Our target is a putative pyridoxamine 5'-phosphate oxidase domain protein from Nocardia, with this sequence: MSLPRTTSKSLSDSEIRQLAARIEAGQKPTVWFTAAAVGIEAGRSGKVVGMADPSEPDYLRVRPAGSTDTLAFSPSELTLASPHRRGRR

We start from this 91-residue minibinder: SIRRIFERFLDELRRNGVSEDLVRHIERLLDELMRELEEARRRGDKRRMRDLAQEKMQEVHRELEENGASEGAFTALLYSYQAVLREIAAQ

Computed backbone of the complex, before any changes:
């Protein structure tokens, strides 16, 4: 019963399944970092390049925009809702 | 080790111009986290360890924001957090 942050919608189970399917198809879907992300500004984009073993807490593998590194994130740190949807995008 | 990760992180904050007062405050937050992580580790509760690390590092993030820290400080936080998560996963 705790929901401390609501500024961005984190990844749902169905969204995670959709991301997994796209990755298996060879795509690198775009995601955005939420306010829960540590050390990365909310709203920065990244490419999902893979998923680790589901037993790992931070199983989403993302390359943040402007970085060459692939890093580990949890569903709460990411969203599919672009912060820039206002710009006729 | 997680202690070594934190020592390196604090050095990186100093290198990136974070004041000694803020570094000492952040060090106190990390000392608290170390105690909480050890408690959770004794119980084998990796999910608890991850949640504790995320909560405390979000607090460190807010402290850096409130004090106008440079991009380099946030980069140091990012990679230190990632290293801690990796260490927890390896437990």
């Amino acid at each position: 019963m705790s929901l401390p942050r609501t500024t961005s919608k984190s990844l749902s189970d169905s969204e995670i399944r959709q991301l997994a399917a796209r990755i298996e198809a060879g795509q690198k879907p775009t995601v955005w970092f939420t306010a829960a992300a540590v050390g990365i500004e909310a709203g920065r984009s990244g490419k999902v390049v893979g998923m680790a073993d589901p037993s790992e807490p931070d199983y989403l593998r993302v390359r943040p925009a402007g970085s060459t590194d692939t890093l580990a994130f949890s569903p709460s740190e990411l969203t599919l809702a672009s912060p820039h949807r206002r710009g006729r995008r | 080790s997680i202690r070594r990760i934190f020592e390196r992180f604090l050095d990186e904050l100093r290198r990136n111009g974070v004041s000694e007062d803020l570094v000492r405050h952040i060090e106190r937050l990390l000392d608290e986290l170390m105690r909480e992580l050890e408690e959770a580790r004794r119980r084998g509760d990796k999910r608890r360890m991850r949640d504790l690390a995320q909560e405390k590092m979000q607090e460190v993030h807010r402290e850096l924001e409130e004090n106008g820290a440079s991009e380099g400080a946030f980069t140091a936080l990012l990679y230190s957090y990632q290293a801690v998560l990796r260490e927890i996963a390896a437990q």

The site takes in the target's loop from Ala35 to Ile40, a strand from Leu71 to Phe73, and the nearby Pro57, Asp58, Asp69 and Glu77. The binder meets it with helices 3 and 4. All the structures and outcomes we will see come from prediction, and none has been tested by experiment.

## Positions 54 and 62

We begin with glycine in place of the binder's Gln54 and lysine in place of Arg62, both in helix 3. The variant comes out far behind the starting design, with no reliable placement on the target. Gln54 only grazes the target around Ala36 and Glu77, and Arg62 makes no lasting contact, so lost contacts explain little. Glycine may weaken the helix, though the replacements are not separated.

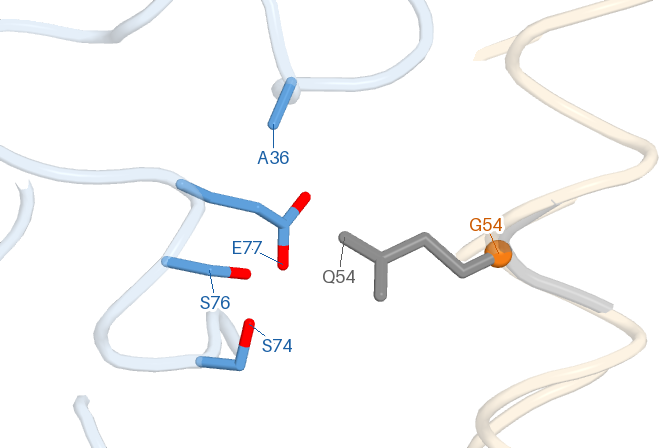
Glycine in place of Gln54, laid onto the earlier pose near target Ala36 and Glu77, with the old side chain gray, the new residue orange and the target blue. Here and below, any dashes link polar atoms that lie close in one sampled model; the description keeps to bonds found in a majority of the models.

## Positions 54, 71 and 78

Next come leucine in place of Gln54 and, in helix 4, proline in place of Glu71 and methionine in place of Leu78. This variant is superior by the score and becomes the best design so far.

Leu54 rests against the target's Glu77. Proline gives up a salt bridge to target Arg44, but also removes a negative charge close to target Glu41. Met78 keeps leucine's contacts with target Gly39, Ile40 and Leu71, losing Phe73. Elsewhere, the binder's Arg47 reaches target Ser55 and Pro57, and its Arg50 pairs with target Asp58. No single replacement can take the credit.

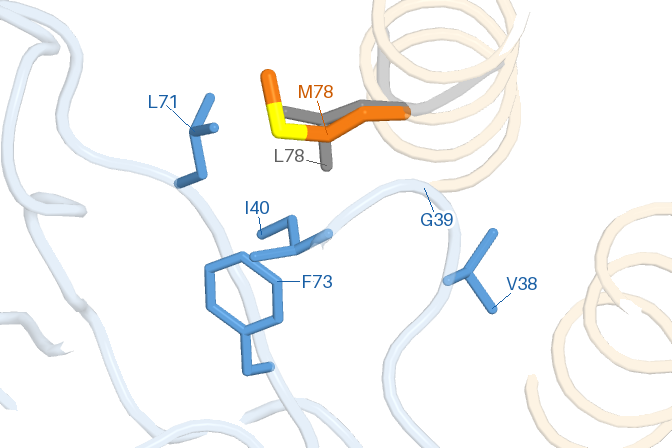
Methionine in place of Leu78, with target Gly39, Ile40, Leu71 and Phe73.

## Position 82

Asparagine in place of the binder's Gln82, in helix 4, brings a predicted loss. Both amides hydrogen-bond to the backbone of target Ala72 and touch Leu71, but only glutamine also lies against Ala72. The binder's Leu85 gains target Tyr59, while the new contacts of Arg47 and Arg50 disappear. Perhaps the shorter side chain keeps its bond by shifting the binder.

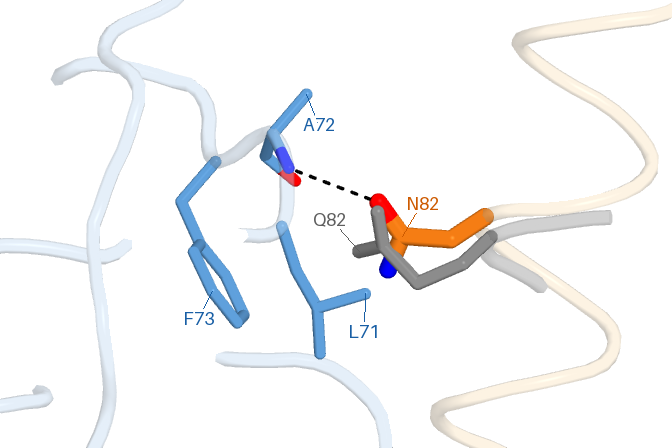
Asparagine in place of Gln82, with target Leu71, Ala72 and Phe73.

## Positions 61 and 74

Now we put asparagine in place of His61, in helix 3, and histidine in place of Phe74, in helix 4. The predicted loss is large. Asn61 preserves the hydrogen bond to the backbone of target Gly39 but no longer covers that residue, and the binder's Leu77 loses touch with it too. His74 meets Gly39 as phenylalanine does. Poorer coverage of this glycine is a plausible cause, though either replacement could be responsible.

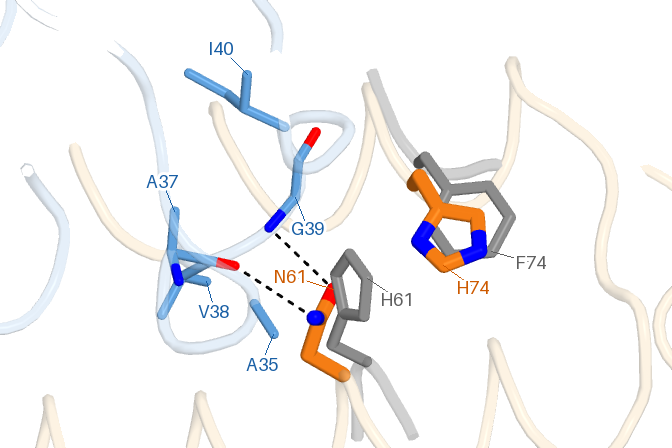
Asparagine in place of His61 and histidine in place of Phe74, beside target Val38, Gly39 and Ile40.

## Position 57

With isoleucine in place of the binder's Met57, in helix 3, the design falls far behind in the prediction. Both side chains sit against target Val38, so the contacts do not explain it. Isoleucine branches close to the backbone and may fit less easily than flexible methionine.

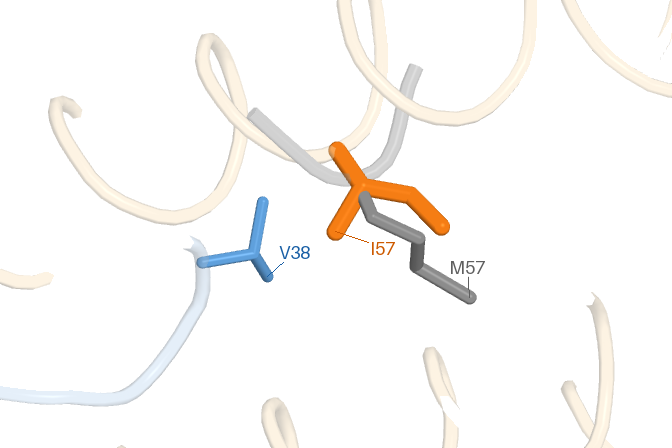
Isoleucine in place of Met57, next to target Val38.

## Positions 50 and 58

Here helix 3 receives tyrosine in place of Arg50 and arginine in place of Gln58. The score is essentially unchanged, and we keep neither.

Tyr50 still touches target Pro57, but loses Glu56 and, being uncharged, the salt bridge to Asp58. The binder's Arg47 also lets go of target Ser55. Meanwhile Arg58 trades glutamine's hydrogen bond to the target's Ala36 backbone for bonds to Ala35 and Ala37, and lies along Ala36 and Val38. A loss and a gain may be cancelling.

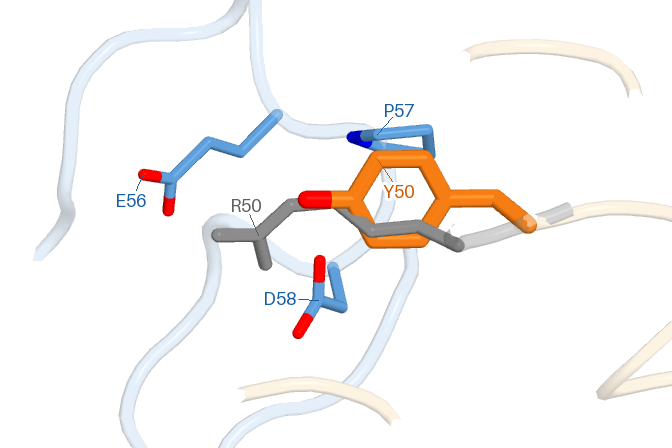
Tyrosine in place of Arg50, with target Glu56, Pro57 and Asp58.

## Position 61

Methionine in place of the binder's His61 is far inferior by the score, and the complex is left uncertain. Histidine both covers target Gly39 and hydrogen-bonds to its backbone. Methionine offers bulk without a comparable polar group, while the earlier asparagine kept only the bond. The position probably needs both.

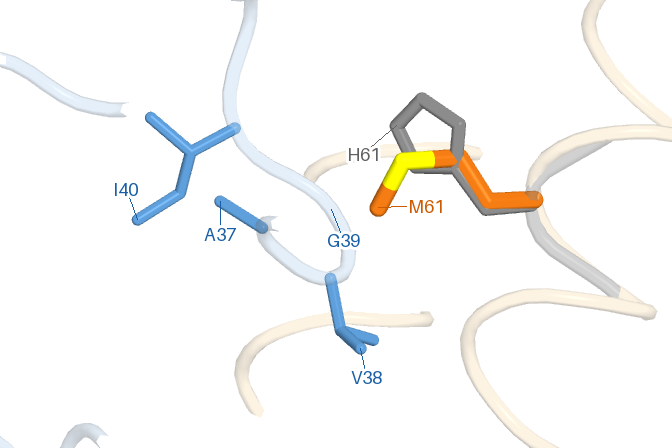
Methionine in place of His61, laid onto the earlier pose beside target Val38, Gly39 and Ile40.

## Positions 54 and 78

We try histidine in place of Leu54 together with leucine in place of Met78. The pair comes out ahead in the prediction, giving a new best design so far.

Where Leu54 simply leans on target Glu77, histidine settles against Ala36 and hydrogen-bonds to its backbone. The restored Leu78 touches target Gly39 and Leu71 but not Ile40. The binder's Arg50 leaves target Glu56 and gains a hydrogen bond to Ser74 and a salt bridge to Glu77, while its Phe74 eases away from Gly39. The richer polar network may account for the gain, but the two replacements arrive together.

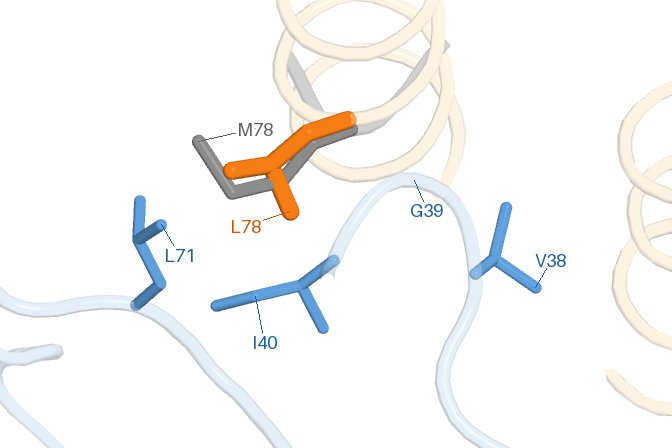
Leucine in place of Met78, with target Gly39, Ile40 and Leu71.

## Position 58

Arginine in place of the binder's Gln58, now on its own, yields a predicted gain and is carried forward. In the best design so far, glutamine only brushes the target loop. Arginine stretches along target Ala36 and Val38 and hydrogen-bonds to the backbone of Ala35 and Ala37, while the binder's His54 gains a bond to target Glu77.

These small target residues offer no polar side chains, so their backbone carbonyls are natural partners for a long hydrogen-bond donor. The result also suggests that Tyr50 masked this benefit earlier, although the background differed.

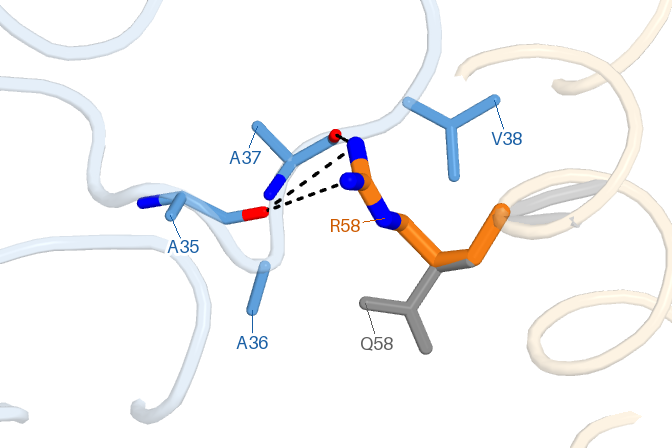
Arginine in place of Gln58, along target Ala35 to Val38.

## Positions 54, 61 and 78

This variant has lysine in place of His54, leucine in place of His61 and glutamate in place of Leu78. It lands far behind, without a dependable binding arrangement. It removes the histidines that bond to target Ala36, Glu77 and Gly39, and puts a charge where leucine meets the nonpolar target Leu71. Any of these could be costly.

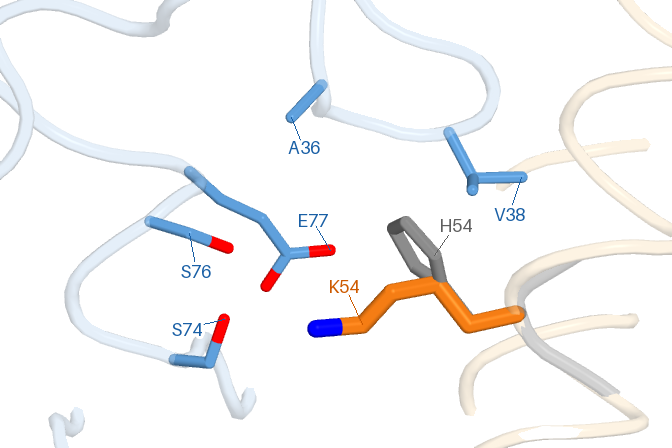
Lysine in place of His54, laid onto the earlier pose near target Ala36 and Glu77.

## Position 77

A large predicted loss follows from tyrosine in place of the binder's Leu77, in helix 4. Leucine nestles against target Val38 and Gly39, whereas the tyrosine variant finds no convincing position. The larger ring may not fit so close to the loop.

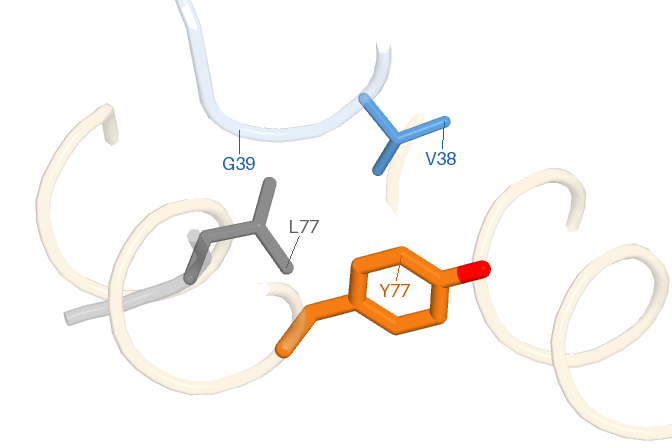
Tyrosine in place of Leu77, with target Val38 and Gly39.

## Position 58 with phenylalanine

Phenylalanine in place of the binder's Arg58 proves far inferior by the score. The ring covers target Ala35, Ala36 and Val38 but cannot hydrogen-bond to the backbone. Although the binder's Leu78 gains target Phe73, its Arg50 and His54 both lose their links to target Glu77, and Arg47 leaves Pro57. Covering this stretch of loop is apparently not enough.

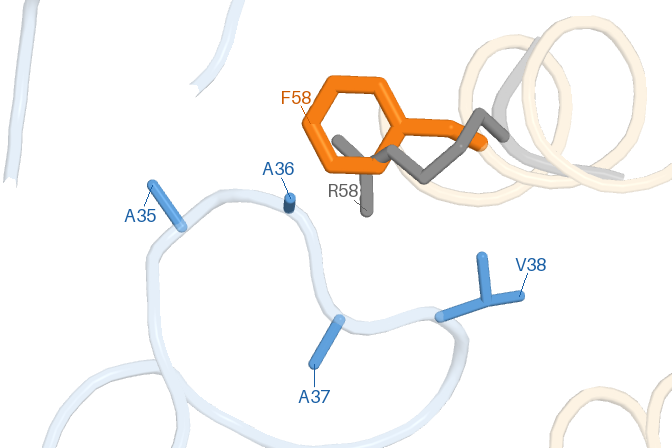
Phenylalanine in place of Arg58, along target Ala35 to Val38.

## Positions 50 and 82

We combine asparagine in place of Arg50 with phenylalanine in place of Gln82. The prediction puts this variant far behind and cannot place it with confidence. Short, neutral asparagine cannot reproduce arginine's salt bridges to target Asp58 and Glu77, and phenylalanine cannot make glutamine's bond to target Ala72. This variant alone cannot tell us which matters more.

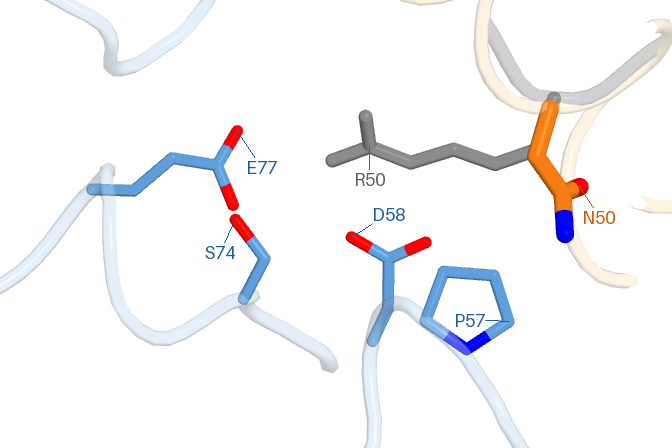
Asparagine in place of Arg50, laid onto the earlier pose near target Pro57, Asp58, Ser74 and Glu77.

## Position 58 with asparagine

Asparagine in place of the binder's Arg58 gives a large predicted loss. It bonds to the backbone of target Ala36 and touches Val38, but the bonds to Ala35 and Ala37 are gone, as is the one between binder His54 and target Glu77. Taken with glutamine and phenylalanine, this suggests that the position needs arginine's reach as well as its hydrogen bonding.

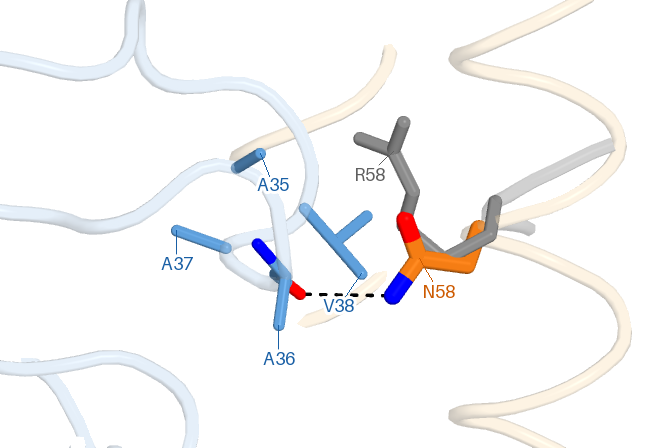
Asparagine in place of Arg58, along target Ala35 to Val38.

## Position 54

Tyrosine in place of the binder's His54 comes out level, so histidine stays. Tyrosine retains the backbone bond to target Ala36 and rests against Val38 and Glu77, without histidine's bond to the latter. The binder's Arg50 swaps target Ser74 and Glu77 for a salt bridge with Glu56, and its Arg47 regains Ser55. The exchanges seem to balance.

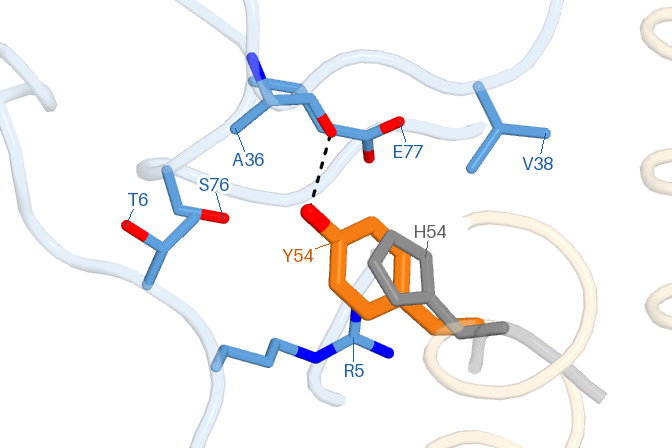
Tyrosine in place of His54, with target Ala36, Val38 and Glu77.

## Position 78

Isoleucine in place of the binder's Leu78 is inferior by the score. It keeps target Gly39 but touches Ile40 instead of Leu71, and binder His54 loses its bond to target Glu77. Leucine and methionine both reach the target's Leu71, so the earlier branching of isoleucine may leave it short of the strand.

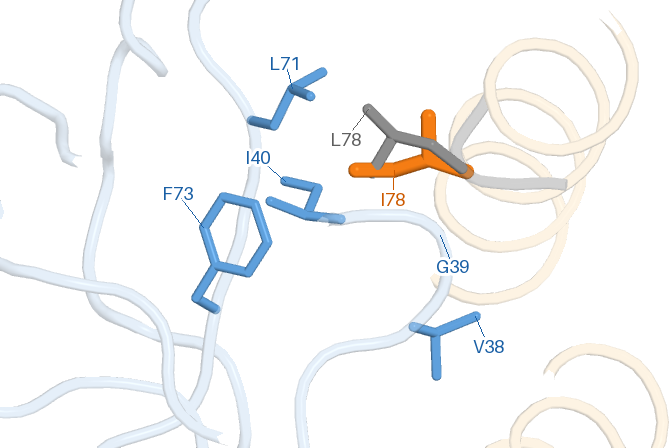
Isoleucine in place of Leu78, with target Gly39, Ile40 and Leu71.

## Positions 47, 50 and 78

Now take glutamine in place of Arg47, in helix 3, asparagine in place of Arg50 and glycine in place of Leu78. Together they fall far behind in the prediction.

Gln47 drifts off target Pro57. Asn50 still touches that proline but loses Asp58, Ser74 and Glu77, and Gly78 merely skims the loop, leaving target Leu71. The binder's His54 also loses target Glu77, and its Tyr79 loses a bond to Ser67 and close contact with Asp69. The damage is too widespread to assign to one replacement.

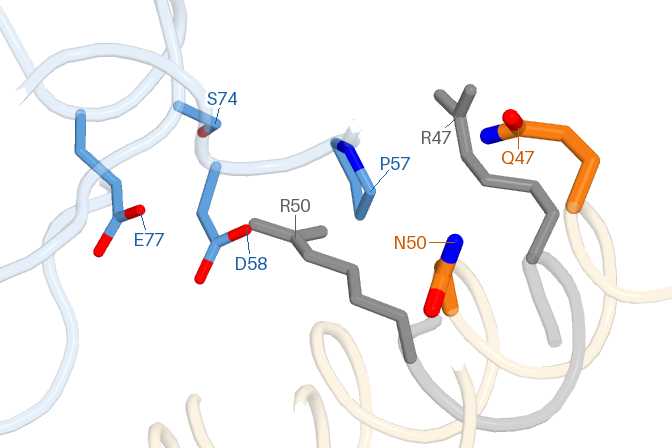
Asparagine in place of Arg50 and glutamine in place of Arg47, with target Pro57, Asp58, Ser74 and Glu77.

## Position 82 with phenylalanine

On its own, phenylalanine in place of the binder's Gln82 causes a large predicted loss, and no trustworthy complex emerges. Glutamine lies against target Leu71 and Ala72 and bonds to the Ala72 backbone, which a bulky nonpolar ring cannot do. This replacement could therefore explain the earlier loss alongside Asn50 by itself.

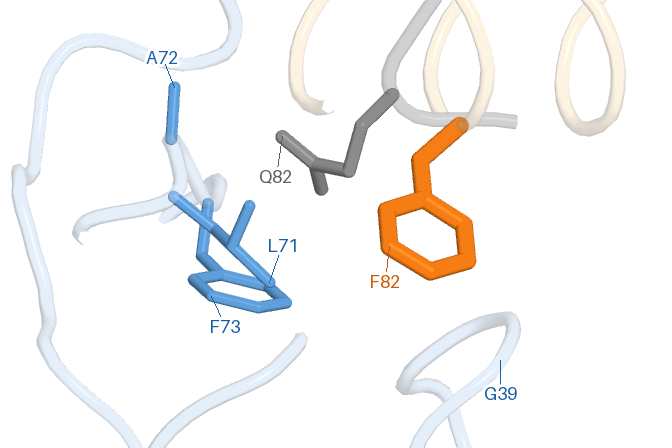
Phenylalanine in place of Gln82, with target Leu71, Ala72 and Phe73.

## Positions 74 and 75

Helix 4 receives leucine in place of Phe74 and glutamine in place of Thr75. The prediction hardly moves, and neither is kept. Old and new side chains alike only graze target Gly39, which may be why the change is tolerated. The binder's Met57 also loses its contact with target Val38, at no evident cost.

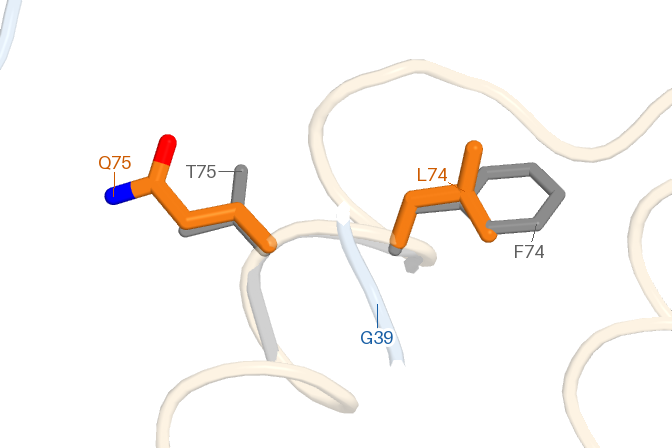
Leucine in place of Phe74 and glutamine in place of Thr75, near target Gly39.

## What this target wants

The best design overall is the variant that gained Arg58 on its own: SIRRIFERFLDELRRNGVSEDLVRHIERLLDELMRELEEARRRGDKRRMRDLAHEKMREVHRELEENGASPGAFTALLYSYQAVLREIAAQ

It differs from the start by histidine in place of Gln54, arginine in place of Gln58 and proline in place of Glu71. It is far superior by the score, and its interface is predicted with confidence.

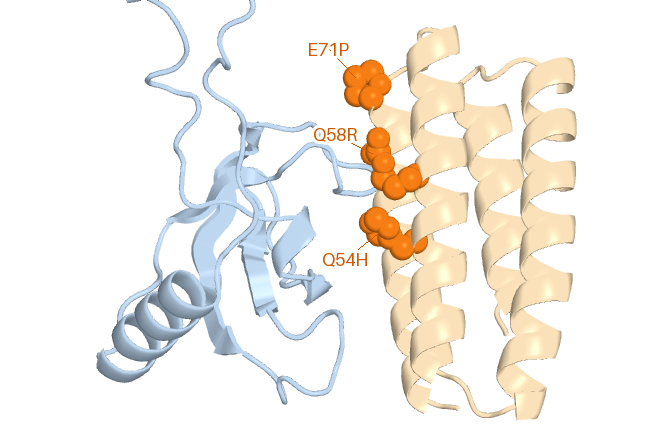
The whole final complex, with the target pale blue, the binder pale orange and the side chains that differ from the start as orange spheres.

The predictions favor side chains that lie against the target's loop while hydrogen-bonding to its backbone. On the binder, that means arginine at 58, histidine at 61, and histidine or tyrosine at 54. Glutamine at 82 does the same job on the target's strand.

Around these, they favor methionine at binder position 57 and leucine at 77 and 78, with methionine also workable at 78. Arginine at 50 appears to suit the target's acidic Asp58 and Glu77, although it is never replaced alone. The binder's Tyr79, Tyr81 and Leu85 also contact the target but remain untested, while positions 74 and 75 show some tolerance.

The predictions argue against shortening the side chains at binder positions 58 and 82, against nonpolar replacements at 58, 61 and 82, against tyrosine at 77, and against isoleucine at 57 or 78.